Designing an antibody Fv against a molybdopterin converting factor

The target, molybdopterin converting factor from Cytophagales: MLKVKAFGKIAEILQQEEFLMERVESTEAMKAYLGTHYPGLKNMKYQIALDKKIMSGDASLTGITEVALLPPFSGG

The starting Fv, numbered sequentially along its heavy (H:) and light (L:) chains: VH: QVQLQQPGAELVMPGASVKLSCKASGYTFTDYYMHWVKQRPGEGLEWIGEIFPEDGDTNDNQKFKGKATLTVDKSSSTAYMQLSSLTSEDSAVYYCARQDFEDYAFYGMAYWGQGTSVTVSS VL: DIQMTQSPSSLSASLGGKVTITCKASQDVYKMLAWYQHKPGKGPRLLIHYTSSLYPGIPSRFSGSGSGRDYSFSISNLEPVDIATYYCLQTEDPSTFGAGTKLELK

A model of the two together, with the target as the first chain:
Amino acid sequence: MLKVKAFGKIAEILQQEEFLMERVESTEAMKAYLGTHYPGLKNMKYQIALDKKIMSGDASLTGITEVALLPPFSGG
Amino acid sequence: QVQLQQPGAELVMPGASVKLSCKASGYTFTDYYMHWVKQRPGEGLEWIGEIFPEDGDTNDNQKFKGKATLTVDKSSSTAYMQLSSLTSEDSAVYYCARQDFEDYAFYGMAYWGQGTSVTVSS
Amino acid sequence: DIQMTQSPSSLSASLGGKVTITCKASQDVYKMLAWYQHKPGKGPRLLIHYTSSLYPGIPSRFSGSGSGRDYSFSISNLEPVDIATYYCLQTEDPSTFGAGTKLELK
Repeated sequence: MLKVKAFGKIAEILQQEEFLMERVESTEAMKAYLGTHYPGLKNMKYQIALDKKIMSGDASLTGITEVALLPPFSGG
Repeated sequence: QVQLQQPGAELVMPGASVKLSCKASGYTFTDYYMHWVKQRPGEGLEWIGEIFPEDGDTNDNQKFKGKATLTVDKSSSTAYMQLSSLTSEDSAVYYCARQDFEDYAFYGMAYWGQGTSVTVSS
Repeated sequence: DIQMTQSPSSLSASLGGKVTITCKASQDVYKMLAWYQHKPGKGPRLLIHYTSSLYPGIPSRFSGSGSGRDYSFSISNLEPVDIATYYCLQTEDPSTFGAGTKLELK
């Protein structure tokens, strides 16, 4: 299971700030999974943070137990 | 120890351009957004934009479109902001600031440079 | 852009007292709201992020609350070192600061 923390409008759409989801292989796969299970996120831009840093592009989730979902602008 | 080093002052002519630097140390430069903030004398803070050094992607305040251009040099861990077509409205202190977050908590702009005072003279 | 209306623009209070500053957003910012302290000659200092969470090392006499469009920030047990200008910052959309509140001591 992968632990997910959500912030801002993302948390509002998910109706929770923290939850568990089944593991997926990458951040791109994670976005697909979330868009399928939470239609409000499907066309929404947001950032994924792993290991205390924001990730650009498609990143592996191998060995990752926790991720954060952040608004699309890191300063806002 | 995170440090952001900025030159103290720049004196520039109207109509010219200036390139402000922000040299980062004490952390992995490519892992965090760098922000730029303006403050005119006697006025409040104004967010200019941010850049992600890993890929150079930017998000800018539309108010500064065409005025401020954000870049980085990864090899020197230095962020830059170029201000073009300078007028007296551009006379201000310009801060660089690094995003922070810890334990997956978003903190915002937690580390700040001391600012560069830009004076656009006649 | 999301506009932040910060009130009051200035205030005066006594040592040991409490002050409250408010920010109202032009639209919901989903608790993505921070508070900064700024003193002349220094870079701004982050006090509170995500509406109510203290940044590490910030004293508990600083506090924040709010939701939706309406946010508040308070300083209790005011000290001379609290003389500064305070800004809210929304970070849900392209970031925007409030206009600031200048705190003076009586």

All structures and outcomes here are computed rather than measured, and real binding may differ.

1. Q: This mutant changes H:aspartate 31 to glycine, H:alanine 105 to glutamate and L:aspartate 93 to glutamate. H:Asp31 rests against the target's Lys53; the others make little contact. Would this be expected to mature affinity? A: No, predicted affinity stays flat. H:Glu105 gains a salt bridge to Lys5 while L:Lys31 loses one to Glu17, perhaps an even trade. The starting design remains the parent, the running best.

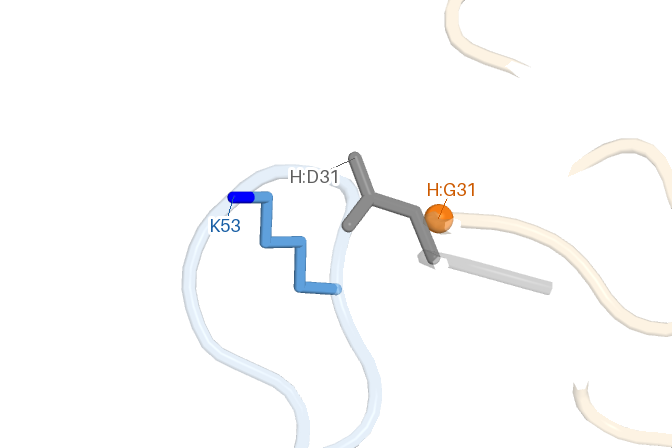
H:aspartate 31 to glycine near Lys53, with the old side chain gray, the new orange and target residues blue. The close-ups each come from a single predicted structure, whose polar contacts are dashed; the discussion ignores those that don't recur across predictions.

2. Q: Could H:glycine 56 to aspartate, H:phenylalanine 101 to isoleucine and H:tyrosine 107 to phenylalanine cost some grip? Only H:Phe101, in CDR-H3, has steady contacts, with Ala49 and Lys52 through Ile54. A: No, the predicted grip tightens, and this becomes the parent. H:Ile101 keeps just Lys52, but H:Phe107 and H:Tyr104 both reach Phe7. Added aromatic packing may explain the gain.

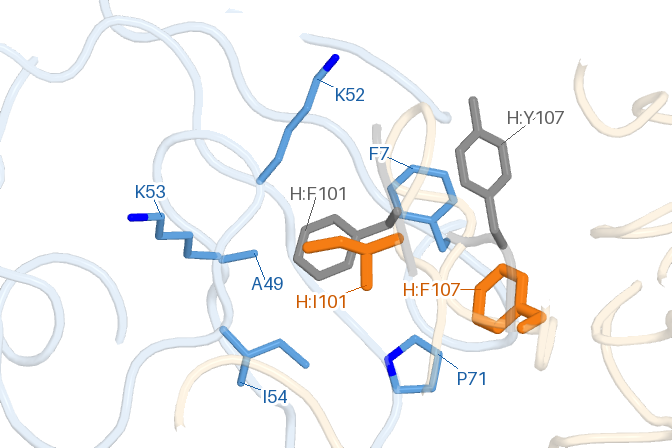
H:phenylalanine 101 to isoleucine and H:tyrosine 107 to phenylalanine, with Phe7, Lys52 and Ile54.

3. Q: H:Phe52 touches Ile54, L:Tyr50 contacts Phe7 and hydrogen-bonds to Gly8's backbone, and L:Glu92 grazes Lys9 and Pro72. What verdict would you give H:phenylalanine 52 to tyrosine, L:tyrosine 50 to methionine and L:glutamate 92 to phenylalanine? A: Strongly unfavourable; predicted binding drops sharply. The mutant cannot be placed reliably on the target, so contacts offer no explanation.

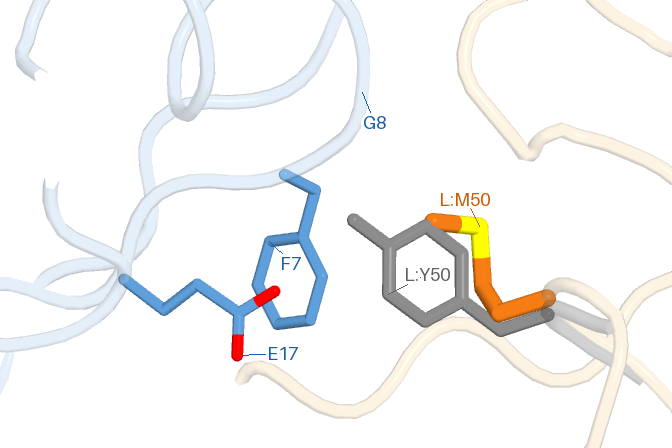
L:tyrosine 50 to methionine, overlaid on the parent's pose beside Phe7, Gly8 and Glu17.

4. Q: H:Phe106 lies against Leu70 and Phe73, while H:Phe107 and L:Tyr50 share Phe7. Estimate the effect of H:phenylalanine 106 to leucine, H:phenylalanine 107 to tyrosine and L:tyrosine 50 to phenylalanine. A: Likely impairs predicted binding. The binder shifts, H:Leu106 loses steady contact, H:Tyr107 leaves Phe7 and the Gly8 bond disappears. Lost hydrophobic packing is a plausible cause.

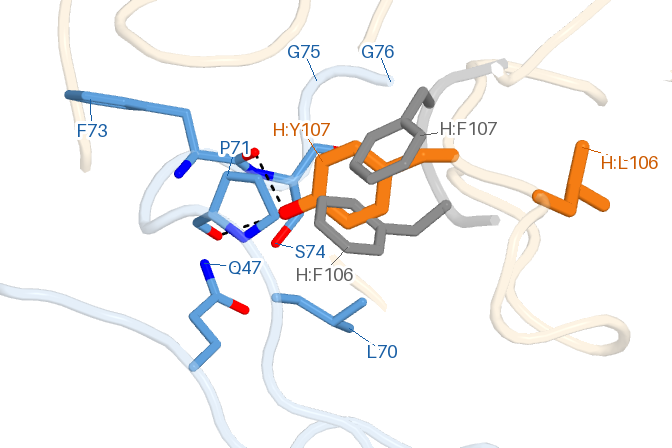
H:phenylalanine 106 to leucine and H:phenylalanine 107 to tyrosine, near Leu70, Phe73 and Gly75.

5. Q: Would H:tyrosine 104 to phenylalanine with L:tyrosine 30 to glutamate mature affinity? H:Tyr104 spans Lys5, Phe7, Ala49, Lys52 and Ala68 and hydrogen-bonds to Glu66; L:Tyr30 covers Gly8, Lys9 and Glu12. A: No, predicted affinity erodes. H:Phe104 only skims Lys5 and Phe7, and L:Glu30 brings negative charge close to Glu12. Either could contribute.

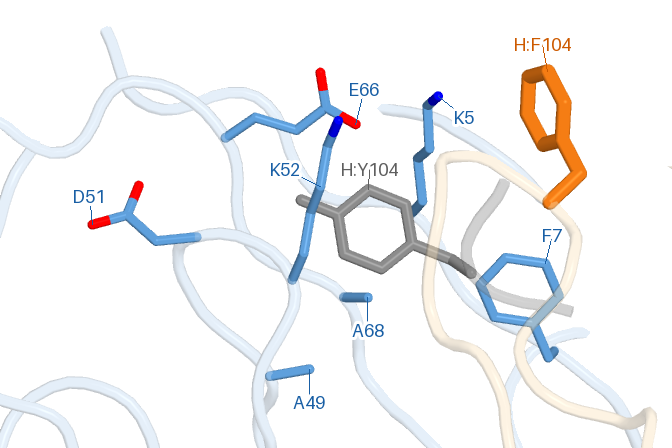
H:tyrosine 104 to phenylalanine, with Lys5, Phe7 and Glu66.

6. Q: H:Asp31 forms a salt bridge with Lys53, and L:Tyr50 bonds to Gly8. Could H:aspartate 31 to tyrosine and L:tyrosine 50 to phenylalanine weaken the hold? A: Yes, the modelled grip loosens. The rings still touch Lys53 and Phe7 respectively, but the binder moves and both polar links vanish, perhaps costly in combination.

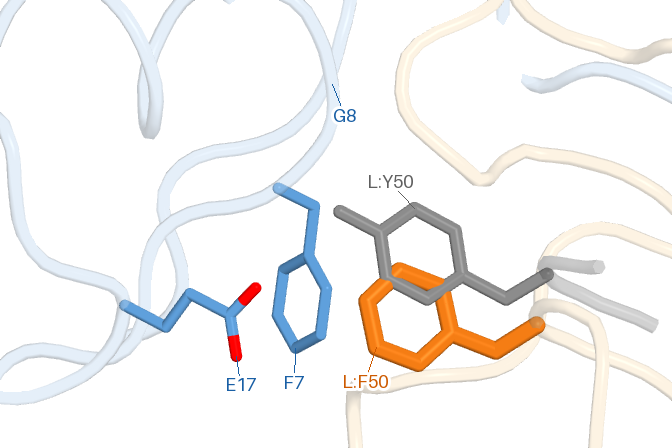
L:tyrosine 50 to phenylalanine, beside Phe7, Gly8 and Glu17.

7. Q: What is your verdict on H:tyrosine 32 to aspartate, where the ring brushes Lys52, plus L:tyrosine 50 to isoleucine, at Phe7 and Gly8? A: Neutral; predicted binding is flat and the parent stays. H:Asp32 makes no lasting contact. L:Ile50 keeps Phe7 without bonding to Gly8, suggesting that this bond alone is dispensable.

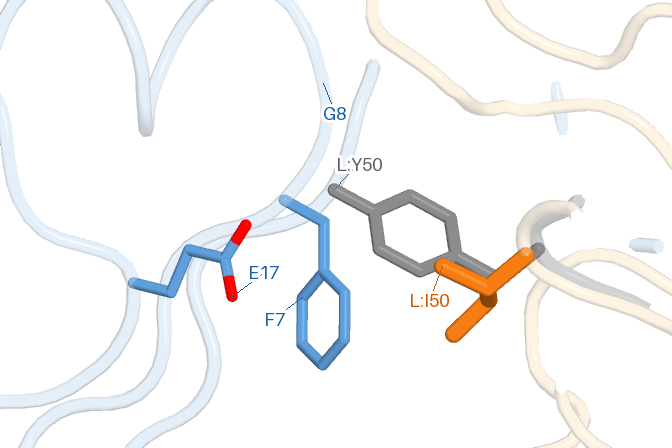
L:tyrosine 50 to isoleucine, beside Phe7, Gly8 and Glu17.

8. Q: Do H:aspartate 103 to phenylalanine, H:phenylalanine 107 to arginine and L:proline 94 to glutamate improve, impair or maintain binding? Of these, only H:Phe107 steadily touches the target, at Phe7. A: They are predicted to impair it. H:Arg107 bonds to the backbone of Pro71 and Pro72 but gives up Phe7, and the others add little. A charged group may suit this hydrophobic patch poorly.

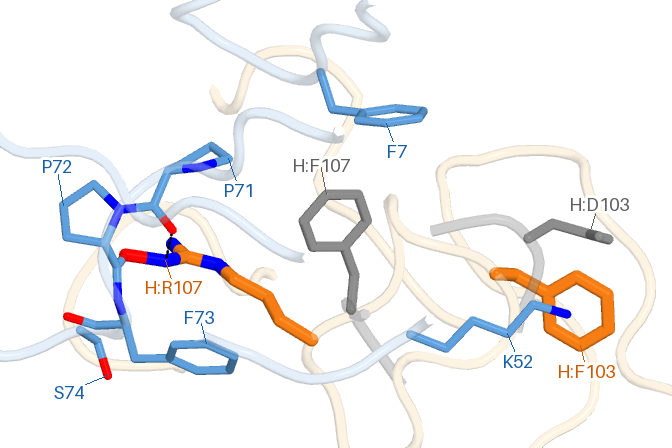
H:phenylalanine 107 to arginine and H:aspartate 103 to phenylalanine, with Phe7, Pro71 and Pro72.

9. Q: H:Tyr104 packs broadly and bonds to Glu66, while L:Asp93 touches Gly75. Would H:tyrosine 104 to aspartate with L:aspartate 93 to glycine count as affinity maturation? A: No, computed affinity is about level, and the parent stays. H:Asp104 touches Lys5 and sits near the like-charged Glu66, but the binder repositions. New contacts, including a salt bridge from H:Glu102 to Lys52, may compensate.

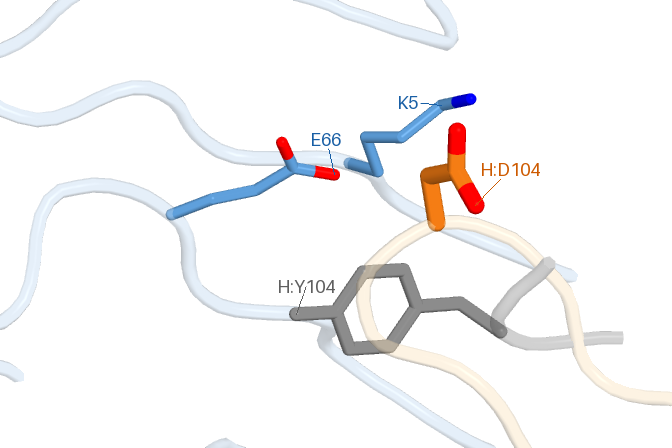
H:tyrosine 104 to aspartate near Lys5 and Glu66, with the parent overlaid on the mutant's pose.

10. Q: Might H:glutamine 99 to tyrosine, H:tyrosine 104 to lysine and L:tyrosine 50 to glutamine cost grip? H:Gln99 grazes Ile54 and Phe73; the tyrosines touch Phe7 and bond to Glu66 and Gly8. A: Yes, the predicted grip loosens. H:Tyr99 bonds to Ser74's backbone, and H:Lys104 lies against Asp51, Glu66 and Val67. These apparently cannot replace what the two tyrosines provided.

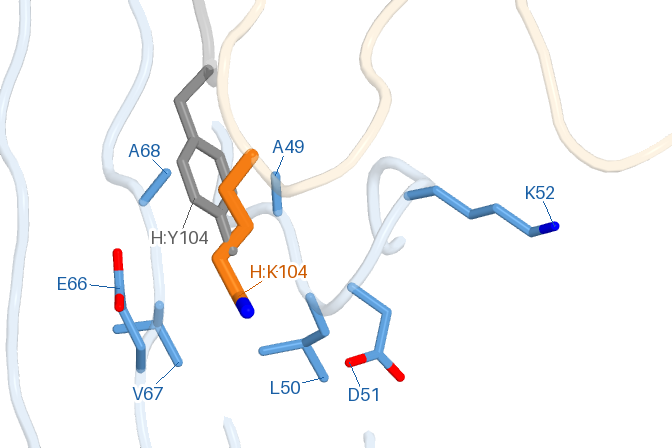
H:tyrosine 104 to lysine, with Asp51, Glu66 and Val67.

11. Q: H:Tyr33 bonds to Gln47 and contacts Ile54 and Phe73, H:Glu54 brushes Ser56, and H:Asn59 meets Ser74. How would you judge H:tyrosine 33 to isoleucine, H:glutamate 54 to tyrosine and H:asparagine 59 to serine? A: Neutral; predicted binding holds and the parent stays. H:Ile33 retains only Phe73, but H:Tyr54 leans on Ser56 and H:Ser59 bonds to Ser74's backbone, possibly balancing the loss.

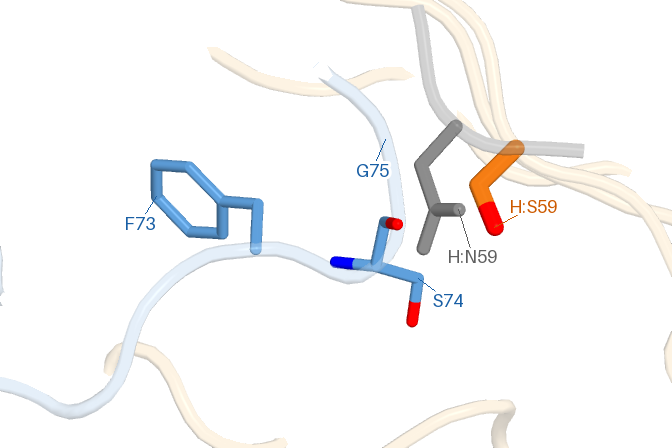
H:asparagine 59 to serine, beside Phe73, Ser74 and Gly75.

12. Q: Estimate the effect of H:phenylalanine 106 to leucine, H:phenylalanine 107 to isoleucine and L:tyrosine 30 to aspartate. These rings cover Leu70 and Phe73, Phe7, and Gly8, Lys9 and Glu12, respectively. A: Likely impairs modelled binding. H:Leu106 keeps only Leu70, H:Ile107 loses contact and L:Asp30 sits near Glu12. Reduced packing and charge repulsion probably both count.

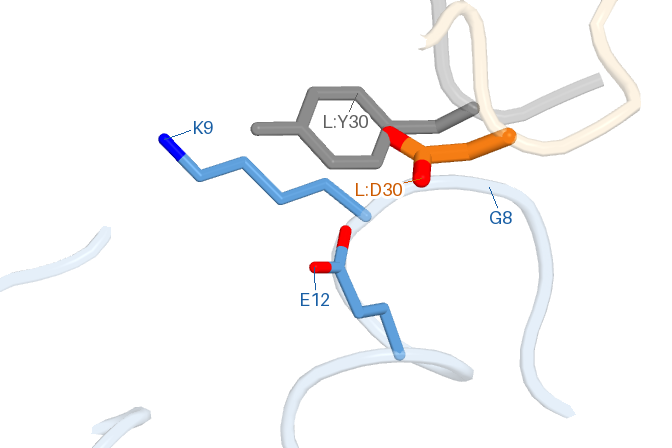
L:tyrosine 30 to aspartate, with Gly8, Lys9 and Glu12.

13. Q: Would H:glutamine 99 to asparagine, H:phenylalanine 106 to tyrosine and L:aspartate 93 to serine mature affinity? H:Gln99 skims Ile54 and Phe73, H:Phe106 contacts Leu70 and Phe73, and L:Asp93 touches Gly75. A: Yes, predicted affinity rises greatly, making this the parent. H:Tyr106 extends its reach to Phe7, Ala49, Lys52, Ile54 and Ala68, while the other two make only glancing contact. That broad packing is the likeliest reason, though the edit is not tested alone.

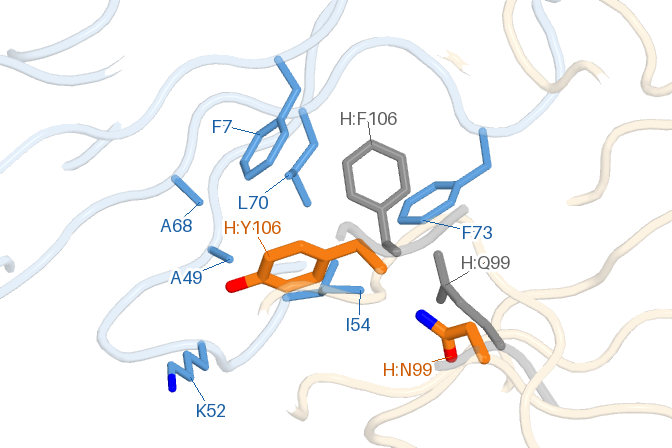
H:phenylalanine 106 to tyrosine and H:glutamine 99 to asparagine, with Phe7, Ile54, Leu70 and Phe73.

14. Q: H:Phe107 now nestles among Phe7, Leu70, Pro71 and Phe73, and L:Thr91 grazes Pro72 and Ser74. Could H:phenylalanine 107 to tyrosine with L:threonine 91 to tryptophan cost grip? A: Yes, the predicted grip loosens severely. L:Trp91 reaches Pro71, Gly75 and Gly76, but the binder shifts and H:Tyr107 loses its hold. The bulky tryptophan, the added hydroxyl or both may crowd the site.

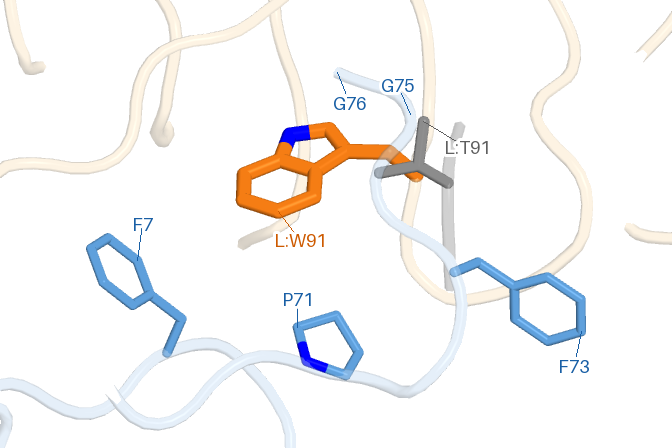
L:threonine 91 to tryptophan, near Pro71, Gly75 and Gly76.

15. Q: H:Glu50 touches Phe73 and hydrogen-bonds to Ser74, while L:Thr91 skims Pro72 and Ser74. What verdict would you give H:glutamate 50 to leucine with L:threonine 91 to serine? A: Favourable; predicted binding goes up, and this becomes the parent. H:Leu50, L:Ser91 and H:His35 all meet Phe73. A less charged, roomier pocket for that ring may outweigh the lost bond.

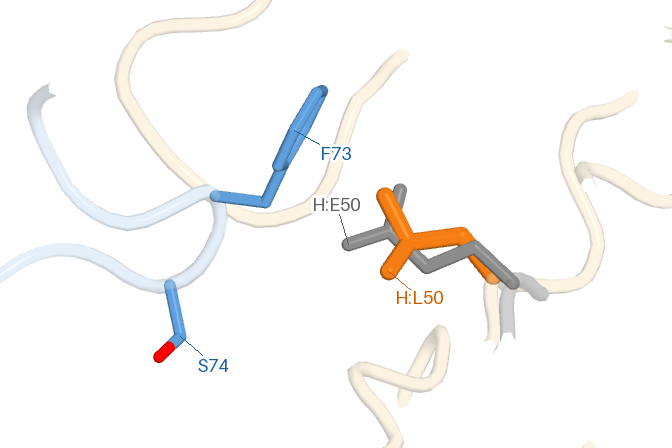
H:glutamate 50 to leucine, beside Phe73 and Ser74.

16. Q: H:Leu50 contacts Phe73, H:Asp57 has no steady partner and H:Ile101 touches Lys52. Do H:leucine 50 to glutamate, H:aspartate 57 to glutamate and H:isoleucine 101 to leucine improve, impair or maintain binding? A: They likely impair predicted binding. The Ser74 bond returns and H:Leu101 adds Ile54, but H:His35 leaves Phe73 and L:Met32 leaves Phe7. This again suggests that Phe73 prefers a nonpolar neighbour.

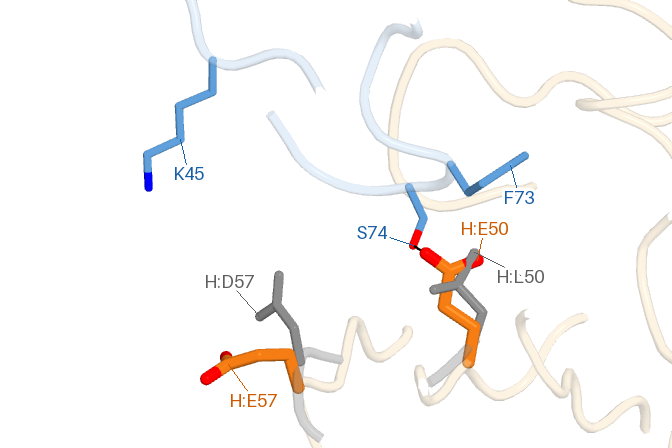
H:leucine 50 to glutamate and H:aspartate 57 to glutamate, with Lys45, Phe73 and Ser74.

17. Q: Would H:phenylalanine 52 to histidine, L:tyrosine 30 to arginine and L:serine 91 to arginine mature affinity? The old residues contact Ile54 and Ser56; Gly8, Lys9 and Glu12; and Phe73, respectively. A: No, predicted affinity erodes badly. H:His52 makes only faint contact, and L:Arg30 pairs with Glu12 but approaches the positive Lys9. L:Arg91 bonds to Pro71's backbone while H:Phe107 loses Phe73, hinting at crowding.

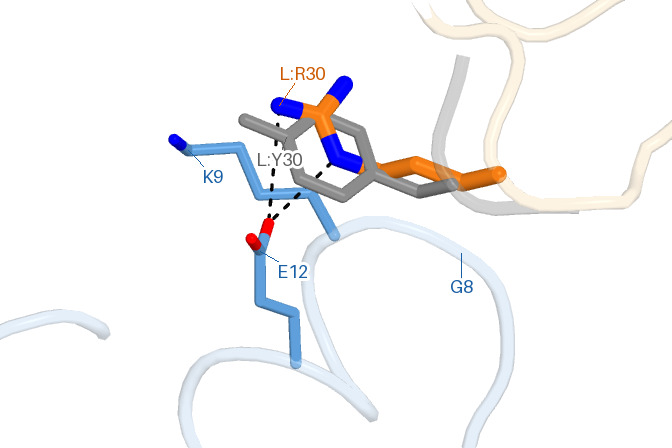
L:tyrosine 30 to arginine, with Gly8, Lys9 and Glu12.

The best design is mutant 15, which also carries the edits of mutants 2 and 13 and is predicted to bind far better than the start: VH: QVQLQQPGAELVMPGASVKLSCKASGYTFTDYYMHWVKQRPGEGLEWIGLIFPEDDDTNDNQKFKGKATLTVDKSSSTAYMQLSSLTSEDSAVYYCARNDIEDYAYFGMAYWGQGTSVTVSS VL: DIQMTQSPSSLSASLGGKVTITCKASQDVYKMLAWYQHKPGKGPRLLIHYTSSLYPGIPSRFSGSGSGRDYSFSISNLEPVDIATYYCLQSESPSTFGAGTKLELK

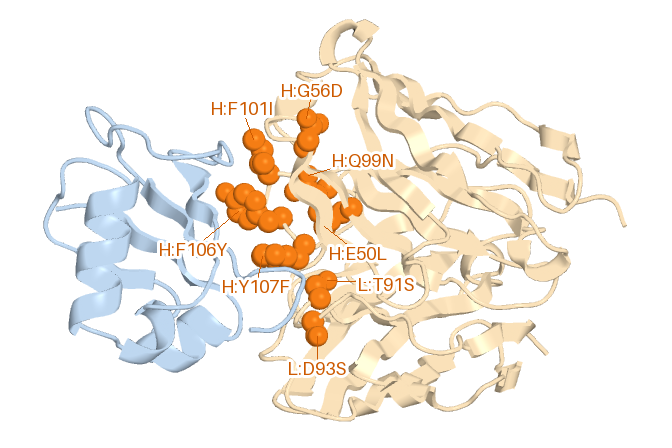
The final complex, with the target pale blue, the binder pale orange and side chains that differ from the start as orange spheres.

The predictions favour aromatic cover for the target's hydrophobic surface around Phe7, Leu70, Pro71 and Phe73, supplied by H:Tyr106 and H:Phe107. Around Phe73, they favour nonpolar H:Leu50 and small L:Ser91. L:Tyr30 suits the mixed charges of Lys9 and Glu12, and H:Phe52 covers Ile54. H:Tyr33, H:Tyr104 and L:Tyr50 add packing and hydrogen bonds, though each is replaced in one mutant without a predicted loss.

Since every mutant combines edits, these preferences remain inferences. The predictions argue against leucine at H:106, replacing H:Phe107, glutamate at H:50, bulk at L:91 and either charge at L:30. Overall, they favour close packing around the target's two phenylalanines over extra polar bonds.